User: The target is protein-glutamate methylesterase from Methanosarcinales.

Target sequence: MNSLIVIGASTGGPEALAAVLCRLPEDFSVPIVVVQHILPDFTGTFAKRLDKKGNLVVREGKQGDILRPGHVYIAPSGKHLVFKHGKIDLDDGACVNFSKPSVDVTLKSAARLFRKNAIGIILTGLGSDGTVGAKAIKNVKGITIAQDKRTSVIFDMPGNAIGSGNIDYVLAVEDIADKIMELVKGR

Starting binder: DDDDKDDAVFDAQFNFLKALEILFHKKGFSEKKVREVAEAIFEKFKDDEEFLKVFSEEGFSSEILRMQ

The predicted pose of the binder on its target:
């Protein structure tokens, strides 16, 4: 039984993602997918920066990538990241919530494939991307975390997800890594 | 070199967009408008050396906007 963590972010996301991901140990056992709203041509640079800062292997997600423990896959700008046959599938559909990649698209796909073993995390950002996806995770008995107001740069994405009633844990950004490690222990 | 330039452009993108998105959000602009305006301005200035220098400095723009 395999677990997956999907993390969504927008405004202020790079700092929040670093705070969460860089605290995870190199032997962390669950693959992570990141959807950060980002301008074209910068996904590779973002992945390199996170790869240098922390203990995990951070790469831009590619068509057909197998989800590996200790790995973080950054959804490439201009594509939606979904899961097909247990692998990353890049989809060139329309924008969702004014964004491509969209957190909702990836979370819905994670819920369908990983069911109760999906963990959705909504960090700081403008808009409501992630709210529908958090509901999809809860509908399959997955676990959802949102960044709290105090540590959010813009408390829209987490605030909207919290307001929908589909968030299990509301945490300061500095506490999210410890919660993740607790939740995946023994998995 | 190219890695240093890519890092500066990355930092400027996120610092500039963060600063404008915070400011416009405080003014009540819609998400769509905030994103469109911030991205258009960034595209216009992304190759300007002074713009990159100012906005690639860690924390500068977001701290100033928070104090306002």
């Amino acid at each position: 039984m395999n677990s997956l963590i999907v993390i969504g972010a927008s405004t202020g996301g790079p700092e929040a993602l670093a705070a969460v991901l860089c605290r995870l140990p190199e032997d962390f056992s669950v693959p992570i997918v990141v959807v950060q709203h980002i301008l074209p041509d910068f996904t590779g640079t973002f992945a390199k920066r996170l790869d240098k800062k922390g203990n995990l292997v951070v790469r831009e997600g590619k068509q057909g990538d197998i989800l590996r423990p200790g790995h973080v896959y950054i959804a490439p700008s201009g594509k939606h990241l979904v899961f097909k046959h247990g692998k990353i599938d890049l989809d060139d559909g329309a924008c969702v919530n004014f964004s491509k990649p969209s957190v909702d698209v990836t979370l819905k796909s994670a819920a369908r494939l990983f069911r109760k073993n999906a963990i959705g995390i909504i960090l700081t950002g403008l808009g409501s991307d992630g709210t529908v996806g958090a509901k999809a995770i809860k509908n399959v008995k997955g676990i959802t975390i949102a960044q709290d107001k105090r540590t959010s740069v813009i408390f829209d994405m987490p605030g909207n997800a919290i307001g929908s009633g589909n968030i299990d844990y509301v945490l300061a950004v500095e506490d999210i890594a410890d919660k993740i490690m607790e939740l995946v222990k023994g998995r | 070199d190219d890695d240093d330039k890519d890092d500066a452009v990355f930092d400027a993108q996120f610092n500039f967009l963060k600063a404008l998105e915070i400011l416009f959000h405080k003014k009540g602009f819609s998400e769509k408008k905030v994103r469109e305006v911030a991205e258009a301005i960034f595209e216009k200035f992304k190759d300007d050396e002074e713009f990159l220098k100012v906005f690639s400095e860690e924390g500068f723009s977001s701290e100033i906007l928070r104090m306002q």

Expert: All structures and binding effects here are computed predictions, untested by experiment.

User: Binder Asp7 forms a salt bridge with target Arg49, and binder Glu31 rests against target Phe98, Leu126 and Gly127. Does D7L/E31L weaken binding?

Expert: Yes, predicted binding is far weaker, and no reliable pose emerges. Losing either carboxylate could be responsible. The starting design remains the parent, the best design so far, on which the next variant is built.

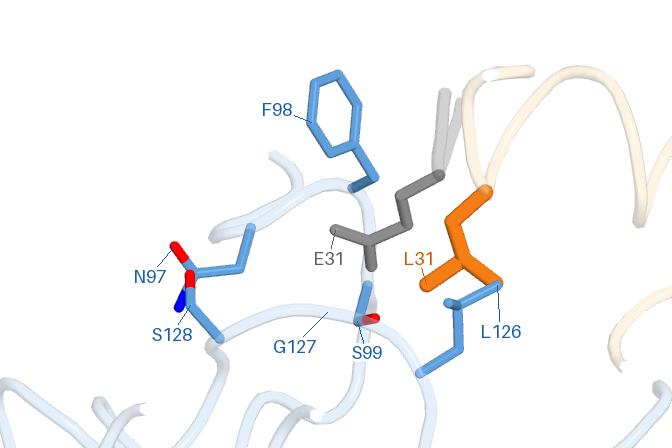
E31L near target Phe98, Leu126 and Gly127, with the old side chain gray, the new one orange and target residues blue. Throughout, dashed lines are the polar contacts of just the one model drawn; only those that persist from model to model count as bonds in the text.

User: Binder Asp6 grazes target Thr45, while binder Lys18 pairs with target Glu15 and touches Thr11 and Val153. Does D6Q/K18R improve affinity?

Expert: No, predicted affinity is about steady. Gln6 remains peripheral, and Arg18 keeps the salt bridge and Val153 contact, suggesting that either positive side chain serves.

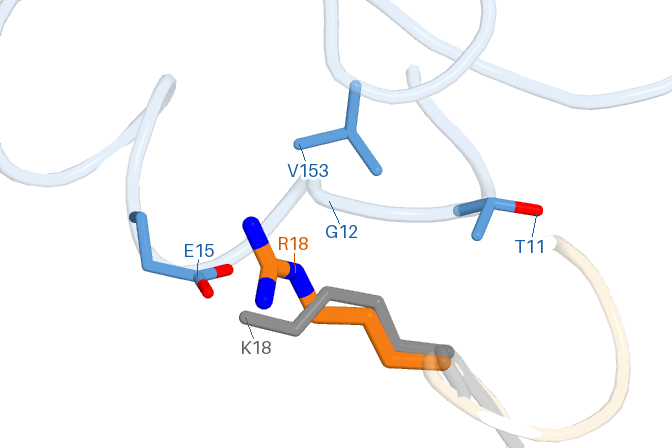
K18R beside target Thr11, Glu15 and Val153.

User: Does D6T alone, at that glancing contact with target Thr45, make a better binder?

Expert: No, it is predicted to be much the same. Thr6 sits more fully against Thr45, apparently to little benefit.

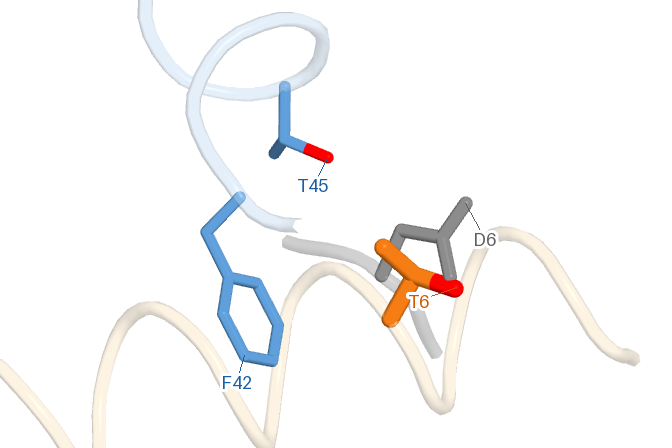
D6T near target Phe42 and Thr45.

User: Does E31F, replacing the glutamate against target Phe98, Leu126 and Gly127, weaken binding?

Expert: Yes, modeled binding is weaker. Phe31 keeps those contacts, but binder Arg35 loses its hydrogen bonds to target Ser10 and the Leu126 backbone, along with its packing on Leu126. Glu31, a helical turn away, may help hold that arginine in place.

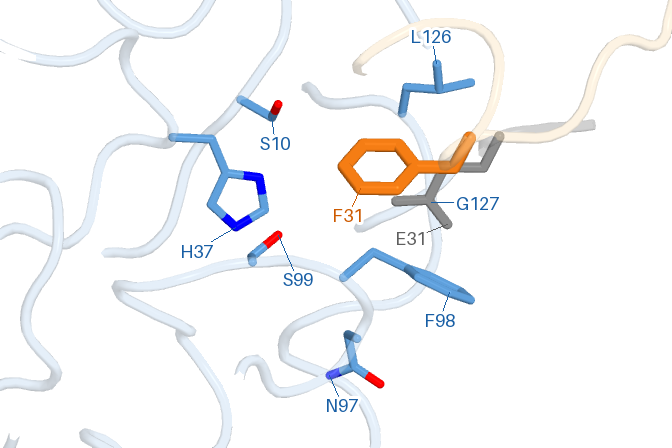
E31F among target Ser10, Phe98, Leu126 and Gly127.

User: Binder Phe10 touches target Phe42, Thr45, Phe46 and Arg49, and binder Phe14 touches target Pro14 and Ile38. Does F10W/F14L improve affinity?

Expert: No, expected affinity hardly moves. Trp10 additionally reaches target Pro14 and Ile38, while Leu14 trades Ile38 for target Glu15. The larger ring may compensate for its smaller neighbor.

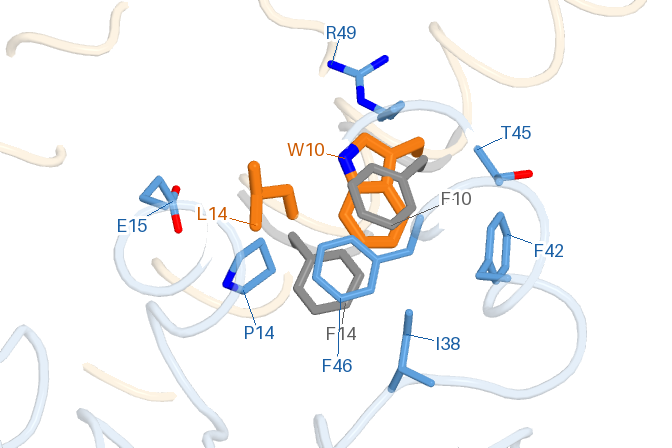
F10W/F14L against target Pro14, Ile38, Phe42 and Phe46.

User: Binder Phe14 lies on target Pro14 and Ile38, and binder Arg35 hydrogen-bonds to target Ser10 and Leu126. Does F14Y/R35P make a better binder?

Expert: No, a worse one is predicted. Tyr14 gains hydrogen bonds to target Glu15 and the Gly12 backbone, but Pro35 only brushes target Leu39. Losing arginine's bonds and putting proline in a helix probably outweigh any gain, though neither substitution is isolated.

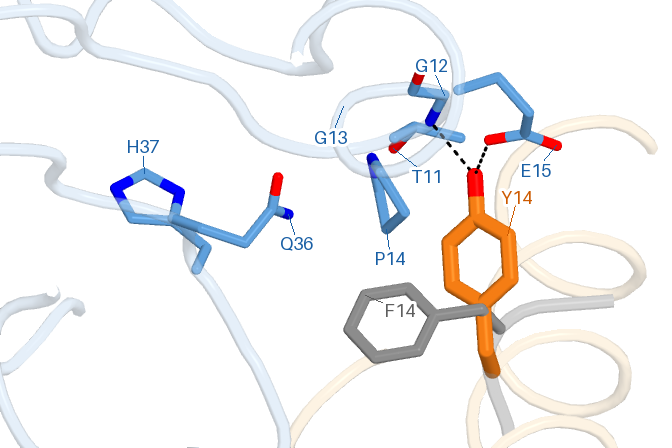
F14Y near target Gly12, Pro14 and Glu15.

User: Does F10D, removing the ring against target Phe42, Thr45, Phe46 and Arg49, weaken binding?

Expert: Yes, it is predicted to be far weaker, with no dependable pose. Despite the nearby Arg49, burying a carboxylate against two aromatic rings is probably costly.

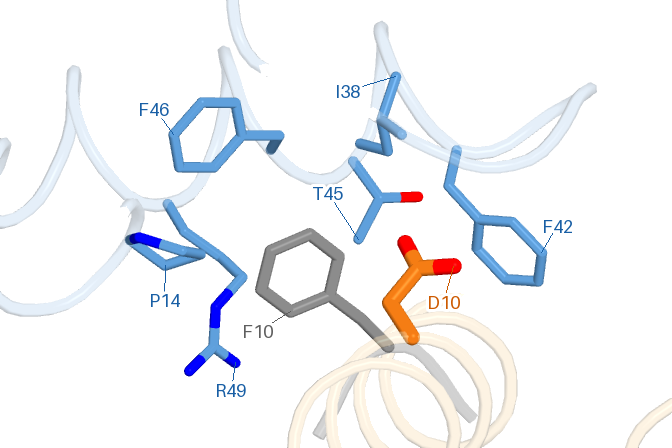
F10D laid onto the parent's pose, near target Phe42, Phe46 and Arg49.

User: Does E31R, reversing the charge beside target Phe98, Leu126 and Gly127, improve affinity?

Expert: No, predicted affinity drops, and the binder's placement is uncertain. Repulsion between Arg31 and the binder's own Arg35 is one possible cause.

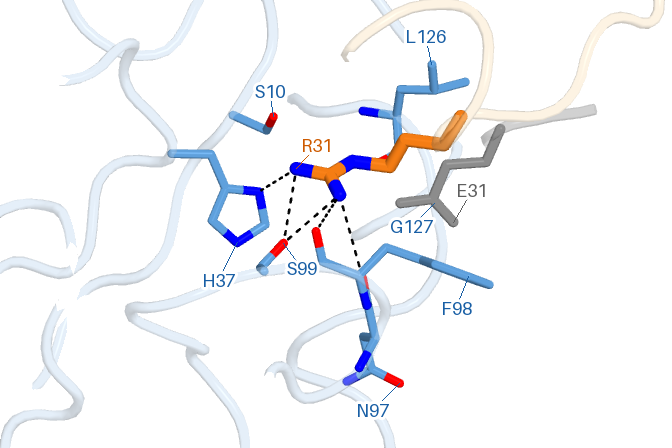
E31R near target Phe98, Leu126 and Gly127.

User: Binder Val9 touches target Phe42, and binder Leu17 touches target Leu39. Does V9F/L17F make a better binder?

Expert: No, the prediction is about the same. Both rings keep the old partners and find no others, so the added bulk seems merely tolerated.

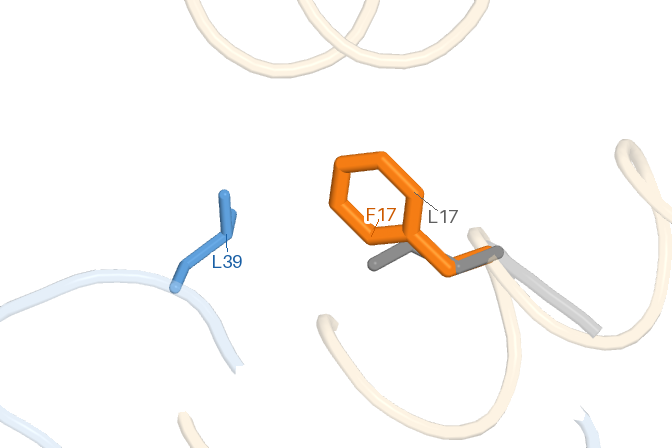
L17F beside target Leu39.

User: Binder Glu21 hydrogen-bonds to target Thr11, as binder Arg35 does to target Ser10 and Leu126. Does E21D/R35K weaken binding?

Expert: Yes, computed binding is much weaker, without a trustworthy pose. Both charges are preserved, so geometry probably matters: aspartate is shorter, and lysine lacks arginine's broad array of hydrogen-bond donors.

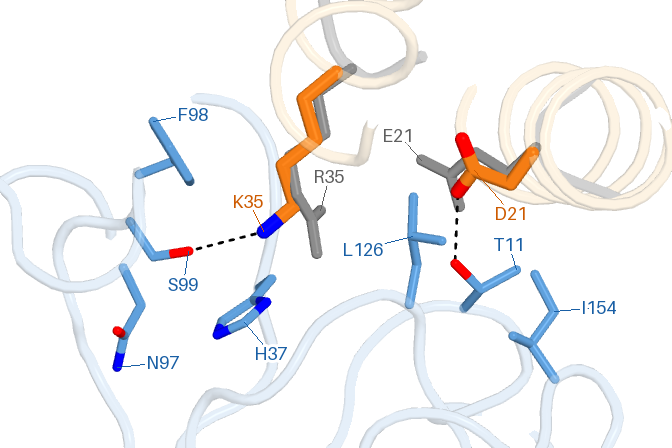
E21D/R35K near target Thr11, His37 and Leu126.

User: Binder Leu17 meets target Leu39, and binder Glu31 meets target Phe98, Leu126 and Gly127. Does L17A/E31K improve affinity?

Expert: No, predicted affinity falls sharply, and the pose is unresolved. Reduced hydrophobic contact may compound the charge reversal.

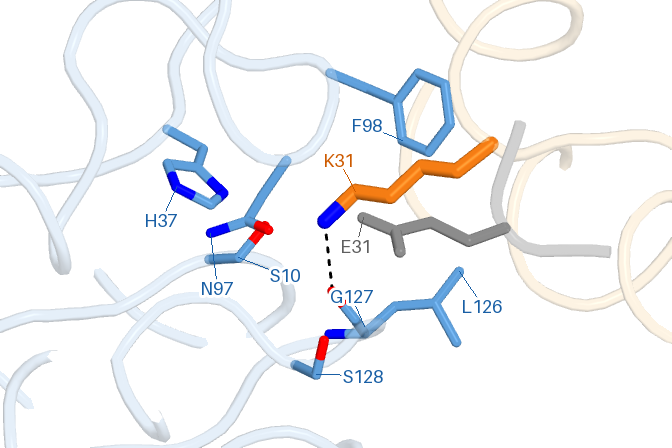
E31K near target Phe98, Leu126 and Gly127.

User: Binder Glu31 and Arg35 both contact the target loop carrying Leu126. Does E31R/R35L make a better binder?

Expert: No, a far worse one is predicted, with no clear placement. The drop exceeds that of E31R alone, plausibly because leucine cannot replace Arg35's hydrogen bonds.

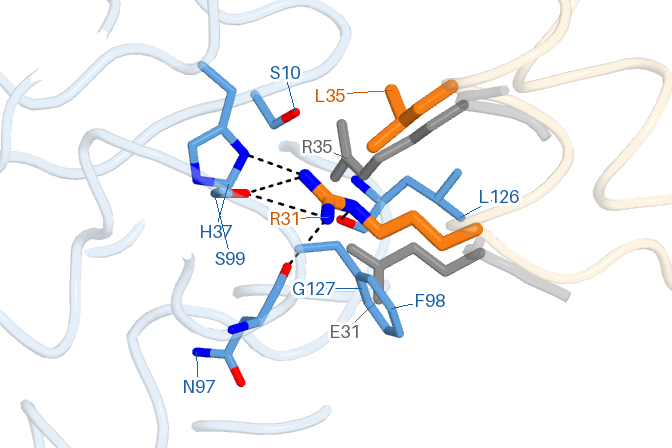
E31R/R35L near target Ser10, Phe98 and Leu126.

User: Binder Val34 leans on target Leu126. Does V34I weaken binding?

Expert: No, predicted binding is stronger, and this variant becomes the parent. Ile34 touches the same leucine, and its extra carbon probably makes the hydrophobic fit snugger.

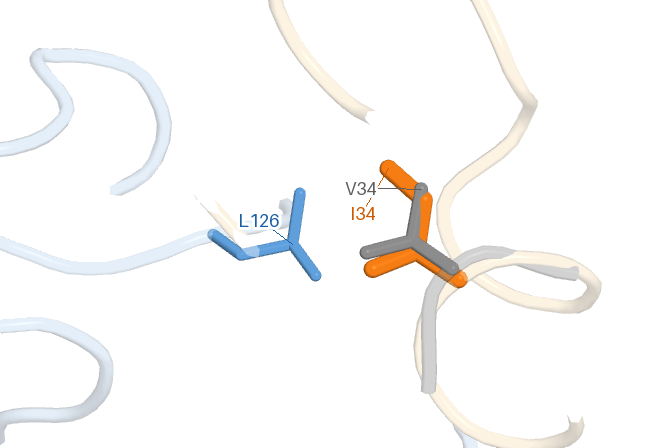
V34I beside target Leu126.

User: In this parent, binder Phe42 touches target Leu39 and the target's own Phe42. Does F42V improve affinity?

Expert: No, modeled affinity is roughly steady, so the parent stays. Val42 keeps only Leu39, suggesting that the ring contact is dispensable here.

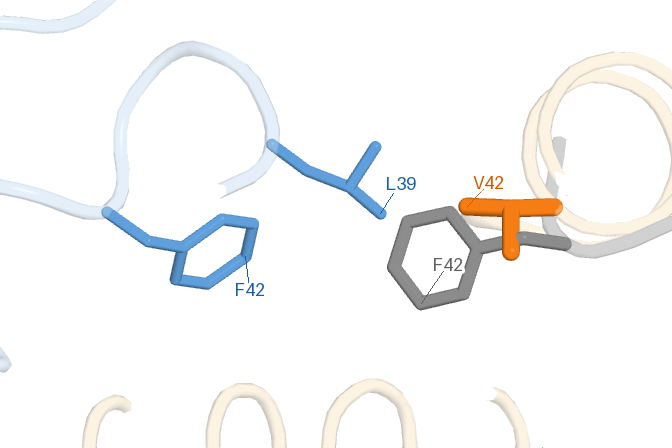
F42V near target Leu39 and Phe42.

User: Binder Lys18 contacts target Glu15 and Val153, and binder Arg35 now bonds to target His37 as well as Ser10 and Leu126. Does K18Y/R35T make a better binder?

Expert: No, it is predicted to be far worse. Tyr18 hydrogen-bonds to the target backbone at Gly12 and Gly13 but gives up the salt bridge, and Thr35 scarcely reaches Leu126. Both losses may contribute.

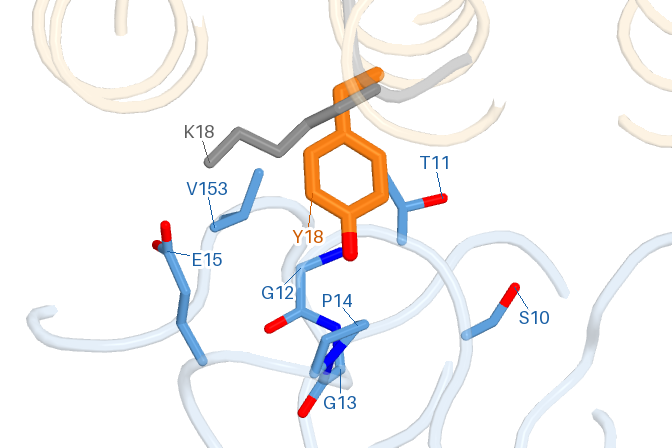
K18Y near target Gly12, Gly13 and Glu15.

User: Binder Asp6 skims target Thr45, and binder Phe10 now rests on target Thr45, Phe46 and Arg49. Does D6E/F10M weaken binding?

Expert: No, stronger binding is predicted, and both substitutions join V34I in the parent. Glu6 hydrogen-bonds to Thr45, Met10 adds target Phe42, and binder Phe14 gains target Phe46, although Arg35 loses its His37 bond. Glutamate's reach and methionine's flexibility may both help, but their contributions cannot be separated.

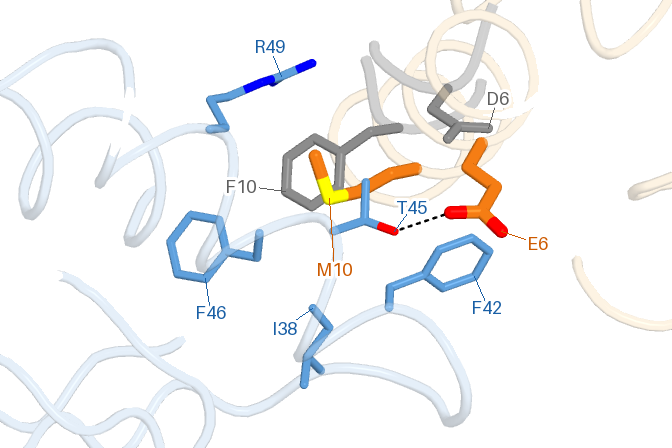
D6E/F10M against target Phe42, Thr45, Phe46 and Arg49.

User: Binder Phe42 now touches only target Leu39. Does F42W improve affinity?

Expert: Yes, predicted affinity improves, and the substitution is kept. Trp42 spans target Leu39 and Phe42, and binder Arg35 regains its bond to target His37. The broader ring probably covers this hydrophobic patch more fully.

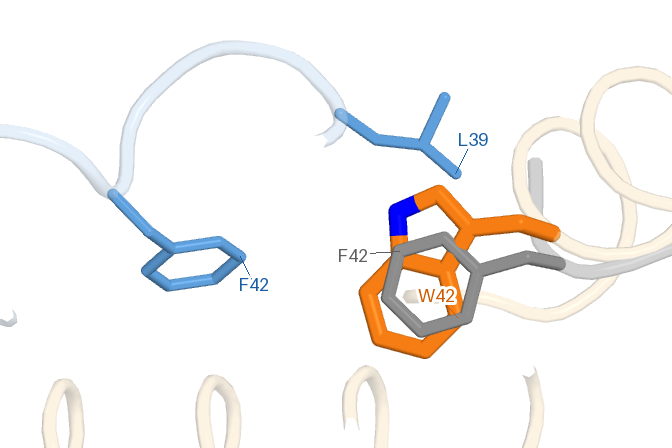
F42W against target Leu39 and Phe42.

User: Which design is best overall?

Expert: The one carrying D6E/F10M/V34I/F42W, predicted to bind far better than the start, with a confidently modeled interface.

Final binder: DDDDKEDAVMDAQFNFLKALEILFHKKGFSEKKIREVAEAIWEKFKDDEEFLKVFSEEGFSSEILRMQ

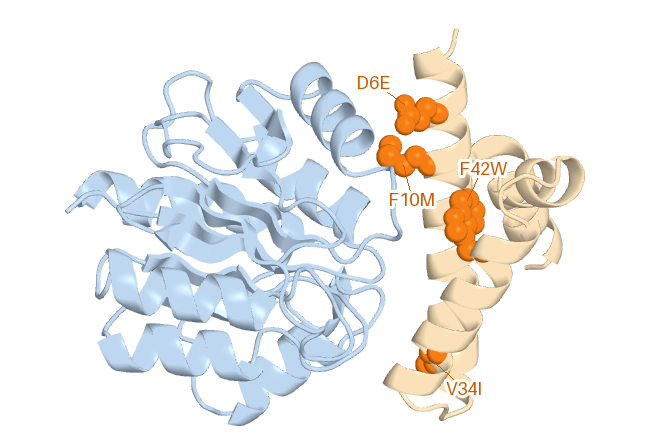
The final complex, with the target pale blue, the binder pale orange and the D6E/F10M/V34I/F42W side chains as orange spheres.

User: What does this target want from a binder?

Expert: The predictions favor hydrophobic side chains over target Leu39, Phe42 and Phe46, supplied by binder Met10, Phe14, Leu17 and Trp42, and isoleucine at binder position 34 against target Leu126.

Around these, they favor long polar side chains: binder Arg35 bonding to target Ser10, His37 and the Leu126 backbone, binder Glu31 alongside it, and binder Glu21 and Glu6 reaching target Thr11 and Thr45, respectively. Salt bridges join binder Asp7 and Asp11 to target Arg49, and binder Lys18 to target Glu15. Of these polar choices, only Glu31 is supported by single substitutions; the rest are inferred from paired changes or modeled contacts.

The predictions disfavor aspartate at binder position 10 and positive or hydrophobic residues at 31, and every variant replacing Arg35 fares worse. Extra bulk at 9 and 17 brings no expected gain, and preserving a charge may not suffice when the side chain's reach or shape changes.